# Nanobody recognition of a DUF4926 domain-containing protein

The target is a DUF4926 domain-containing protein from Cyanophyceae.

Target sequence: MNETIKLLDVVALTEDLPEVNLYRGQVGTIVEILAGGKAFEVEFCDPSGRTYESLGLQPEQFIVLYFAPVSRAYSSFQVNEPR

Starting nanobody, numbered sequentially along the chain: QVQLVETGGGLVQPGGSLRLSCTASGFTLGDYFNTWYRQAPGKQRELVAVIGAIKNRTNYTDSVRGRFTISRDNTKNMVYLQMNSLKPEDTAVYYCNVGNSESWGQGTQVTVSS

The two are predicted to dock like this:
């Protein structure tokens, strides 16, 4: 999964959380490490950068995003389905 | 229009203290998570501290935990970094930032030297 989740990592939800009006694919930033590294406070921001929600999440509820090319492949994120 | 101005740097002896300030014009700092970064010559800019927008929770890189404190005063639209027990390895230009902005101010130089 993700071996080094750190402050300011950009993440996306992997599940819907309708009770707080958050859905799979919404993007946030880790602003705090909780529970000794077992949970993370994520701030969800609009396109202008304003925070609209803040929530503590487990690592299984999000995926770390990389915007720049990485030096090693992250094959679990880019698996193409056979056609 | 977004503008960030860092102040409060200076020359200080090891073990000393400084308080950095970050002011913003044209927007409200409290709408964003705020950060302090630092960059020593020839090194990459590194995260120092973060304060959340909604819950005001704080966190720090390990090398400064227990010595530095980030805080925000929403009535003054300012973010601070209180730096105590300063060490020579804290020497750097310090920058504040909002959210994941790519816009940086000029920074403020902190020099810790005997």
């Amino acid at each position: 999964m993700n071996e080094t989740i750190k402050l300011l990592d950009v993440v996306a939800l992997t599940e819907d959380l309708p009770e707080v009006n958050l859905y799979r694919g919404q993007v946030g930033t880790i602003v705090e490490i909780l529970a000794g590294g077992k949970a993370f406070e994520v701030e969800f921001c609009d396109p202008s950068g304003r925070t609209y929600e803040s929530l503590g999440l487990q690592p299984e509820q999000f995926i770390v995003l990389y915007f720049a090319p990485v030096s090693r492949a992250y094959s679990s994120f880019q698996v193409n389905e056979p056609r | 229009q977004v503008q960030l101005v860092e102040t409060g740097g200076g020359l200080v002896q090891p073990g000393g203290s400084l308080r950095l300030s970050c002011t913003a014009s044209g927007f409200t700092l409290g709408d964003y998570f705020n950060t302090w970064y630092r960059q020593a010559p020839g090194k990459q800019r590194e995260l120092v501290a973060v304060i959340g927008a909604i819950k005001n929770r704080t966190n720090y890189t390990d090398s400064v935990r227990g010595r530095f404190t980030i805080s925000r005063d929403n009535t003054k639209n300012m973010v601070y970094l209180q730096m105590n027990s300063l060490k020579p390895e804290d020497t750097a230009v310090y920058y504040c930032n909002v959210g994941n902005s790519e816009s940086w101010g000029q920074g403020t130089q902190v020099t810790v030297s005997s």

Every structure and effect described here comes from a computational prediction of the interface rather than from measurement.

## CDR1 and its surroundings

The first design combines Y32I in CDR1 with R57K in CDR2 and is predicted to be damaging. Binder Y32 lies against target G49 and R50, whereas isoleucine touches G49 and C45 and gives up R50. Lysine stays beside target E32 but lacks the arginine's salt bridge, and binder F33 and V50 each lose a contact. Either mutation could be responsible, and the starting sequence remains the current lead.

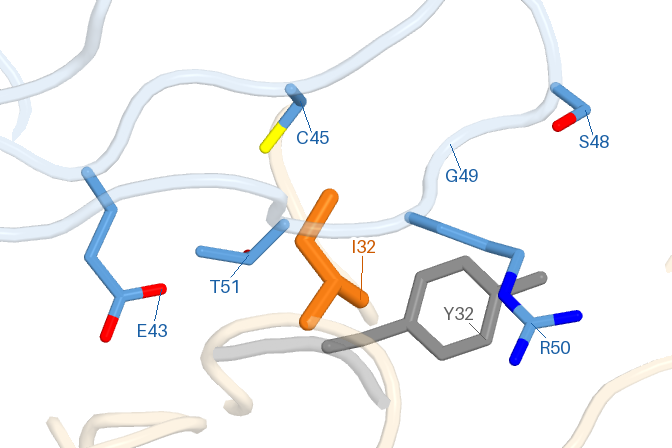
Y32I near target C45, G49 and R50, with the old side chain in gray, the new one in orange and target residues in blue. The close-ups each come from a single predicted structure, whose polar contacts are dashed; the description keeps to bonds found in a majority of the models.

With F33E, computed binding goes down sharply. The binder's CDR1 phenylalanine covers target L8, T29, V31, E43 and C45, and the mutant yields no reliable docked structure. A carboxylate is probably a poor match for this largely nonpolar patch, where it would have to shed water and approach the like charge of E43.

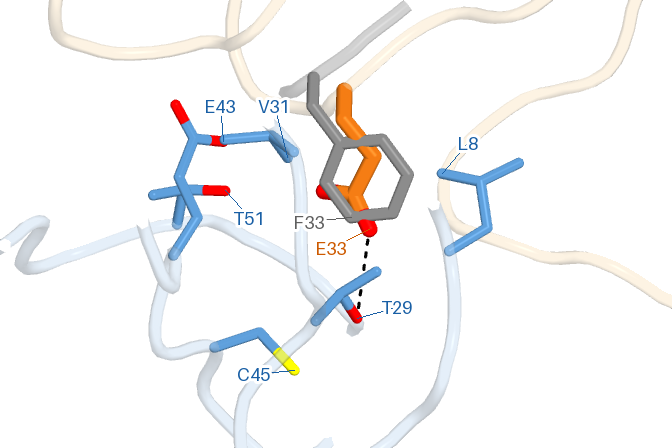
F33E with target L8, T29, V31, E43, C45 and T51.

The more conservative F33Y is predicted to be harmful. Tyrosine keeps target L8, T29 and V31 but loses E43 and C45, while binder N100 loses its hydrogen bond to T29. The added hydroxyl may prevent the ring from settling as phenylalanine does.

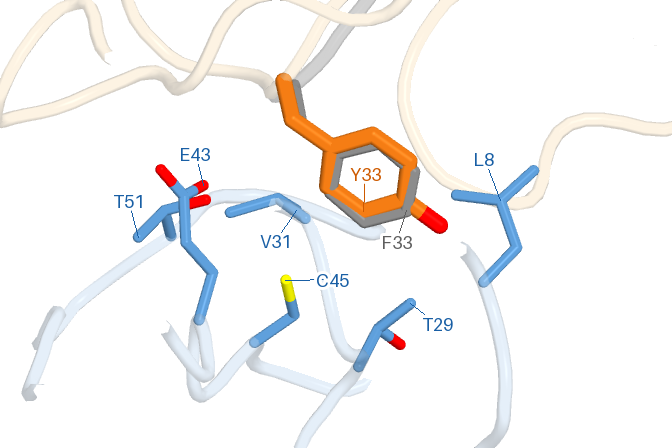
F33Y among target L8, T29, V31, E43 and C45.

Removing the side chain through F33G is predicted to destabilize the complex. The nanobody shifts, and the ring's packing gives way to a backbone hydrogen bond with target E32. Binder D31 also loses its packing against target R50, and binder T35 leaves target L8, suggesting that the phenylalanine helps position its neighbours.

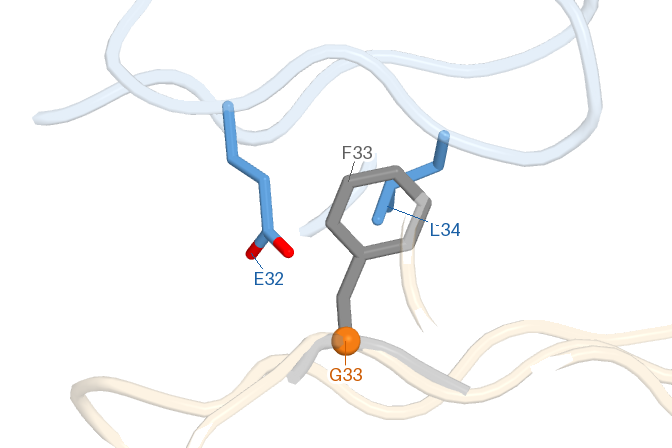
F33G near target E32 and L34, with the old binder superimposed on the new pose.

## The CDR2 and CDR1 contact surfaces

Computed binding falls when A53G and I54L are introduced together in CDR2. Glycine preserves the backbone hydrogen bond to target E43 but has no methyl group to rest on T51. Leucine touches the same target residues as isoleucine: T51, E53 and S54. Binder K55 gains a hydrogen bond to the S54 backbone and loses packing on target E41. Lost packing and a more flexible loop are plausible costs, although the mutations cannot be separated.

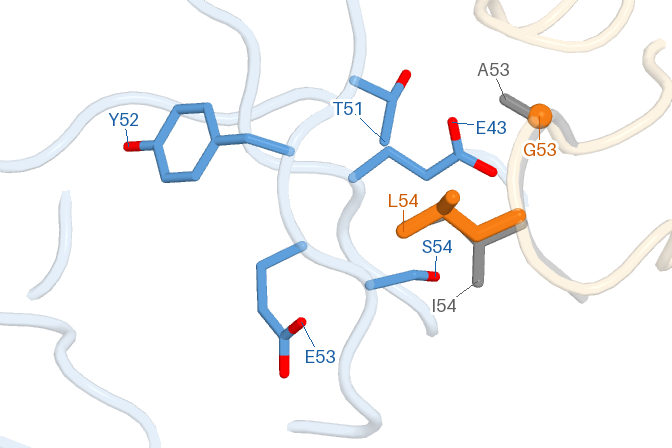
A53G and I54L beside target E43, T51, Y52, E53 and S54.

A design carrying F33H and N59L is predicted to be severely damaging. The model cannot place it with confidence, so no new contacts can be assigned. Histidine brings polar nitrogens to the patch around target L8 and V31, while leucine removes a CDR2 amide that sits against target L7 and E32. Both may contribute.

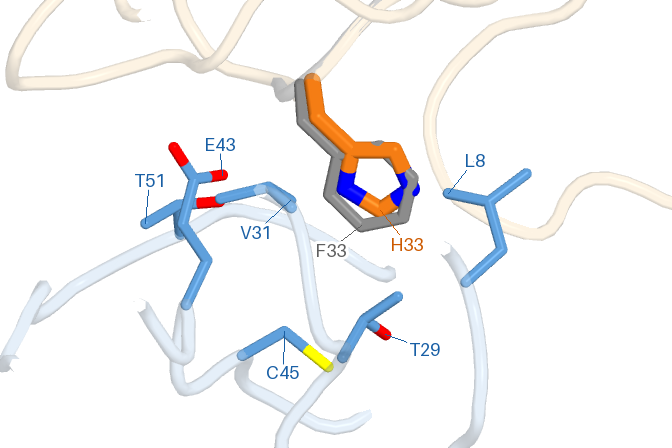
F33H with target L8, T29, V31, E43 and C45.

Pairing F33M with A53S is predicted to be harmful. Methionine reaches target L8, T29 and V31 but misses E43 and C45, and serine reproduces alanine's contacts with E43 and T51. A new salt bridge from binder R57 to target E41 and a hydrogen bond from binder K55 to the target S54 backbone do not compensate. The flexible chain may cover the patch less well than a ring, though a cost from serine is not excluded.

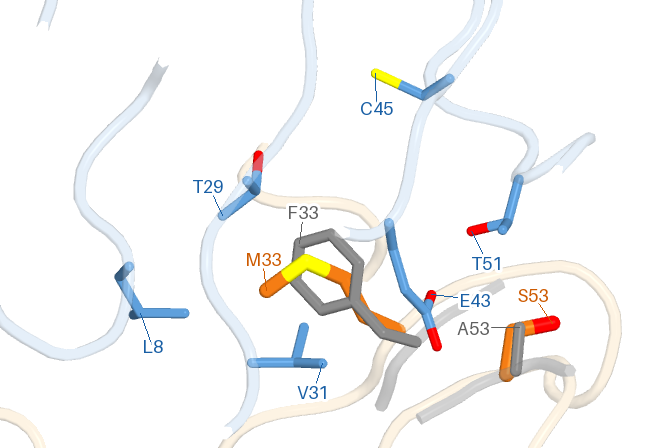
F33M and A53S near target L8, T29, V31, E43 and T51.

D31E and Y32W, which enlarge adjacent CDR1 residues, are together predicted to destabilize the complex. Glutamate retains the backbone hydrogen bond to target T51 and still touches R50, but the aspartate's salt bridge to R50 disappears. Tryptophan lies on target S48 and G49 instead of G49 and R50. Both mutations thus loosen the hold on one arginine, a likely source of the loss. The current lead is still the starting sequence.

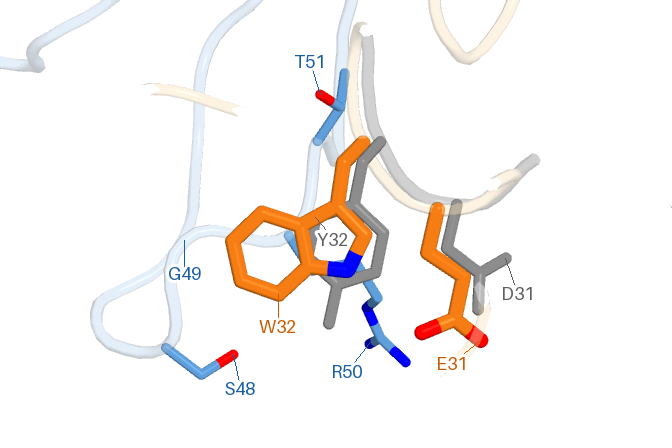
D31E and Y32W against target S48, G49, R50 and T51.

## Contacts across the three loops

The combination of I54M in CDR2 and N100R in CDR3 is predicted to be advantageous. Methionine keeps the contacts with target T51, E53 and S54. Arginine exchanges the asparagine's hydrogen bond to target T29 for one to the L8 backbone, and its long side chain rests on V10. The visible change is at position 100, but neither mutation is tested alone. Both enter the current lead.

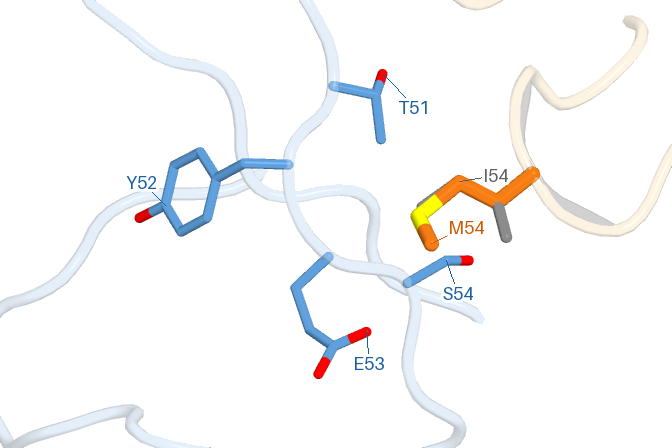
I54M alongside target T51, Y52, E53 and S54.

Adding G52Q in CDR2 raises computed binding. Glycine only grazes target E43, whereas glutamine packs against target V31 and hydrogen-bonds to E32. Binder V50 loses contact with V31 and binder R57 loses packing on target E41, but the exchange is favorable overall. Glutamine seems suited to this boundary, offering methylene groups to the valine and an amide to the acid. The mutation is carried forward.

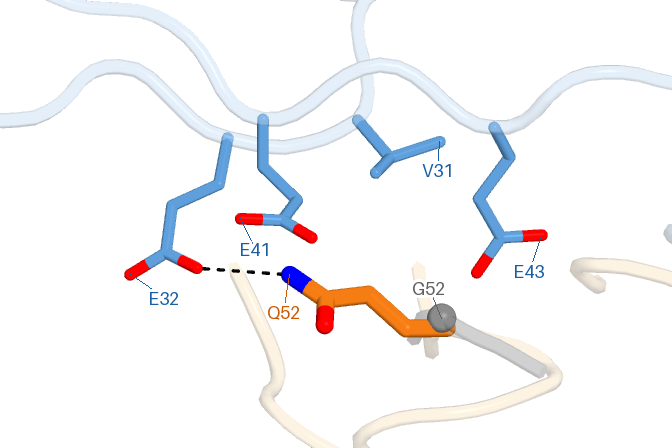
G52Q with target V31, E32, E41 and E43.

F33H together with R57W is predicted to destabilize the complex greatly, and no dependable binding mode emerges. In the current lead, binder R57 forms salt bridges with target E32 and E41, which tryptophan cannot make. This second severe loss involving histidine at binder position 33 casts suspicion on it, although it is accompanied by another mutation both times.

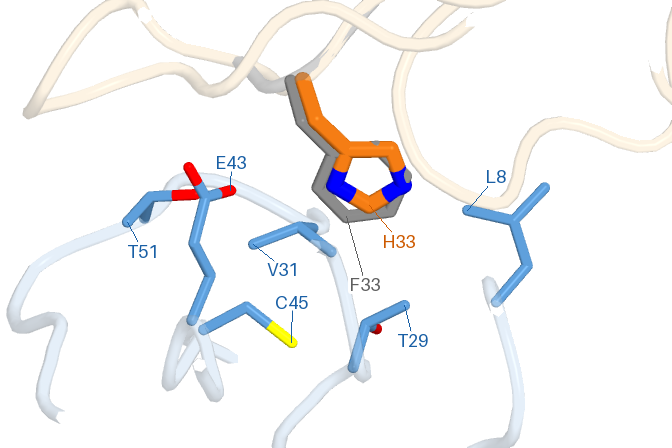
F33H beside target L8, T29, V31, E43, C45 and T51.

Y32N is predicted to be tolerated, with computed binding essentially unchanged. In place of the tyrosine's packing on target G49 and R50, asparagine hydrogen-bonds to T51 and the G49 backbone. Binder F27 gains contact with G49 and binder V50 with target L8, while binder F33 loses target E43. Polar bonds apparently can substitute for aromatic packing at this loop. The current lead keeps tyrosine.

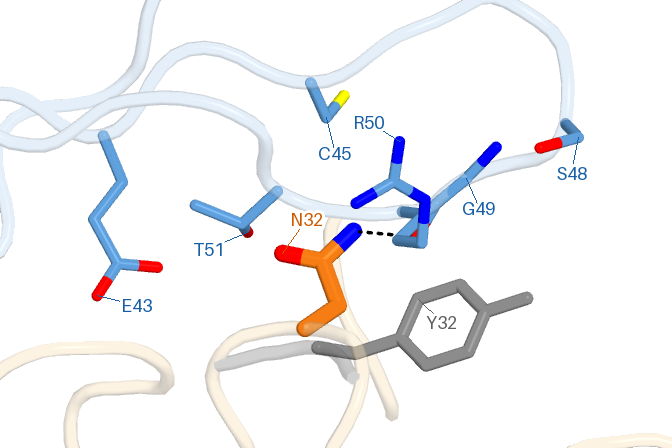
Y32N near target S48, G49, R50 and T51.

## CDR2 and CDR3 along the target strands

Shortening a CDR2 side chain through N59S is predicted to be helpful. Like asparagine in the current lead, serine touches target L7 and hydrogen-bonds to the V31 backbone, but it no longer presses against E32. Binder V50 regains target V31, and binder M54 reaches target Y52. The smaller residue may let the loop seat more closely, and it joins the current lead.

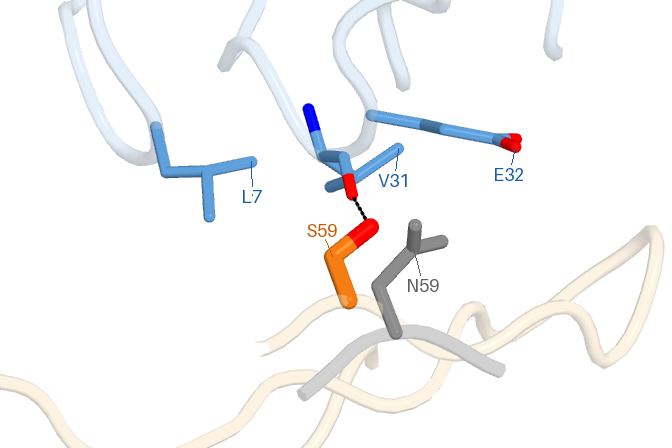
N59S next to target L7, V31 and E32.

The reversion Q52G lowers computed binding. The packing on target V31 and the hydrogen bond to E32 vanish, as does a backbone hydrogen bond from binder M54 to target E43. Added contacts from binder K55 to target S54 and from binder R57 to target E41 do not make up the difference. Glutamine is therefore favored with either asparagine or serine at binder position 59, and it stays.

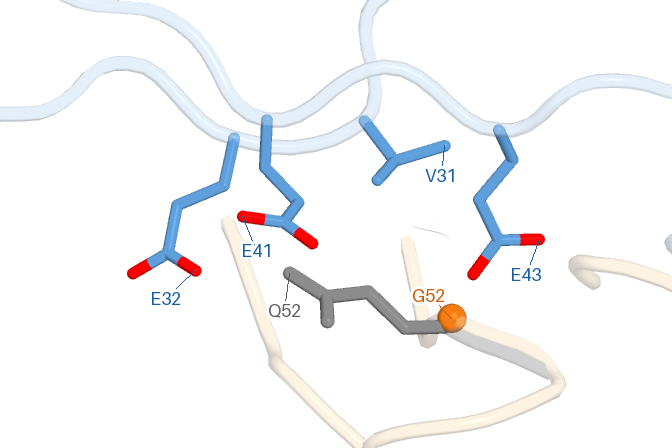
Q52G with target V31, E32, E41 and E43.

A53Y is predicted to be very harmful. Tyrosine keeps both of alanine's interactions, the backbone hydrogen bond to target E43 and the packing on T51, so the losses appear elsewhere. Binder D31 loses its backbone hydrogen bond to T51, and binder M54 and K55 lose packing on target Y52 and S54, respectively. The bulky ring probably wedges the neighbouring segments away from the target.

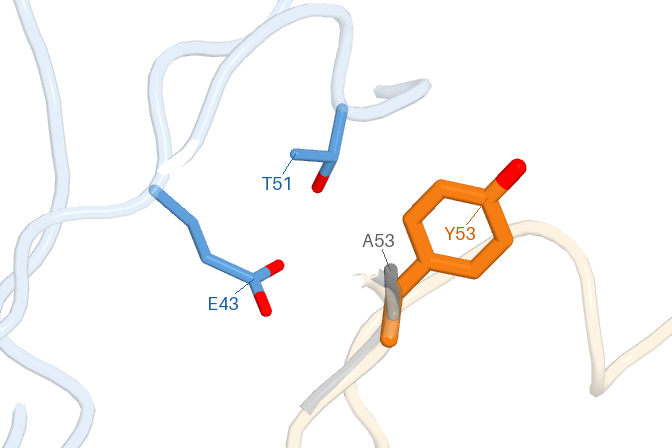
A53Y beside target E43 and T51.

Computed binding drops steeply with R57F and R100M. Phenylalanine makes only marginal contact with target E32 and forfeits the salt bridges to E32 and E41, while methionine lies on target T29 instead of V10. Binder M54 and K55 again lose packing on target Y52 and S54. Removing two positive charges facing an acidic target is a plausible cause, but the share of each is unknown.

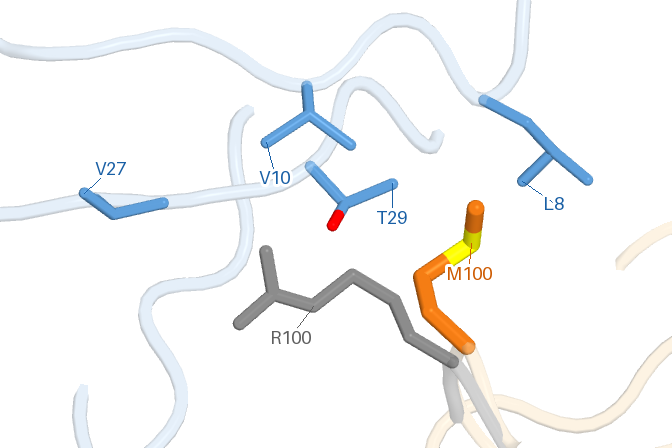
R100M near target L8, V10, V27 and T29.

Replacing the same arginines with smaller residues, R57S and R100V, is predicted to be damaging. Serine scarcely reaches target E32 and forms neither salt bridge, and valine only brushes target V10 and T29. The same packing by binder M54 and K55 is lost. Missing charge and reach probably matter here too, though the contacts do not clearly explain why this pair costs less than the previous one. The current lead retains both arginines.

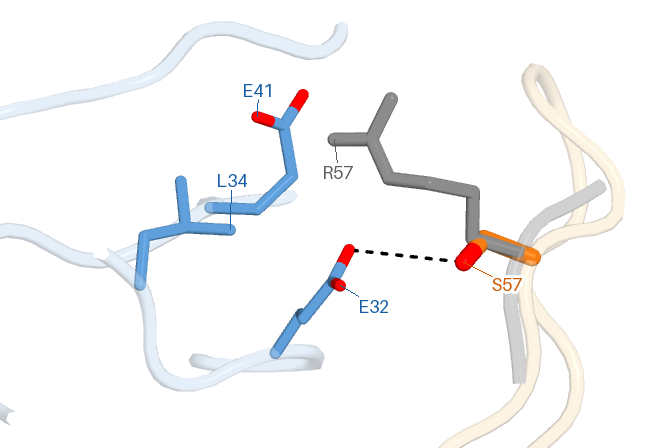
R57S with target E32, L34 and E41.

## The assembled interface

The best design carries G52Q, I54M, N59S and N100R. Its interface is modelled with confidence, and its predicted binding is far better than that of the starting nanobody.

Final sequence: QVQLVETGGGLVQPGGSLRLSCTASGFTLGDYFNTWYRQAPGKQRELVAVIQAMKNRTSYTDSVRGRFTISRDNTKNMVYLQMNSLKPEDTAVYYCNVGRSESWGQGTQVTVSS

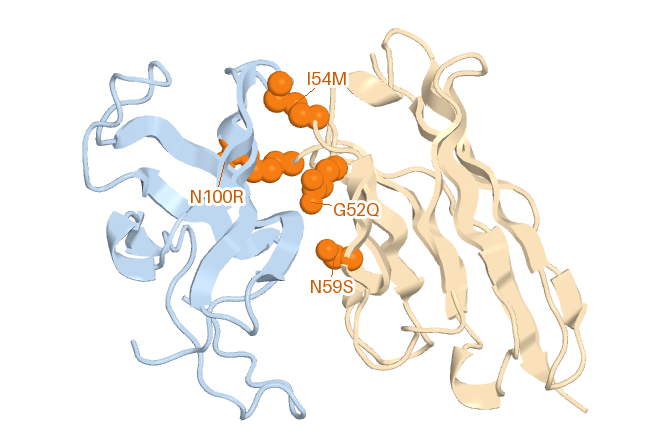
The whole final complex, with the target in pale blue, the binder in pale orange and the side chains that differ from the start as orange spheres.

The predictions favor a nonpolar centre bordered by charged and hydrogen-bonding residues. Phenylalanine at binder position 33 covers target L8, T29 and V31, while binder T35, Y37, L47 and V50 pack around target L7 and L8. Every design replacing that phenylalanine fares worse, especially those with glutamate or histidine.

Along CDR2, the predictions favor glutamine at 52 to span target V31 and E32, a small alanine at 53 against target T51, and serine at 59 beside the target V31 backbone. Binder K55 and R57 supply positive charge to target E41, with R57 also pairing with E32. Methionine at 54, along the target strand, and arginine at 100, over target V10, are supported as a pair. In CDR1, aspartate at 31 pairs with target R50, and position 32 accepts either tyrosine or asparagine.

The changes to avoid, on these predictions, are polar groups or lost bulk at binder position 33 and a large ring at 53. Designs that give up the salt bridges of binder D31 or R57 also fare worse, although each carries a second mutation that may share the cost.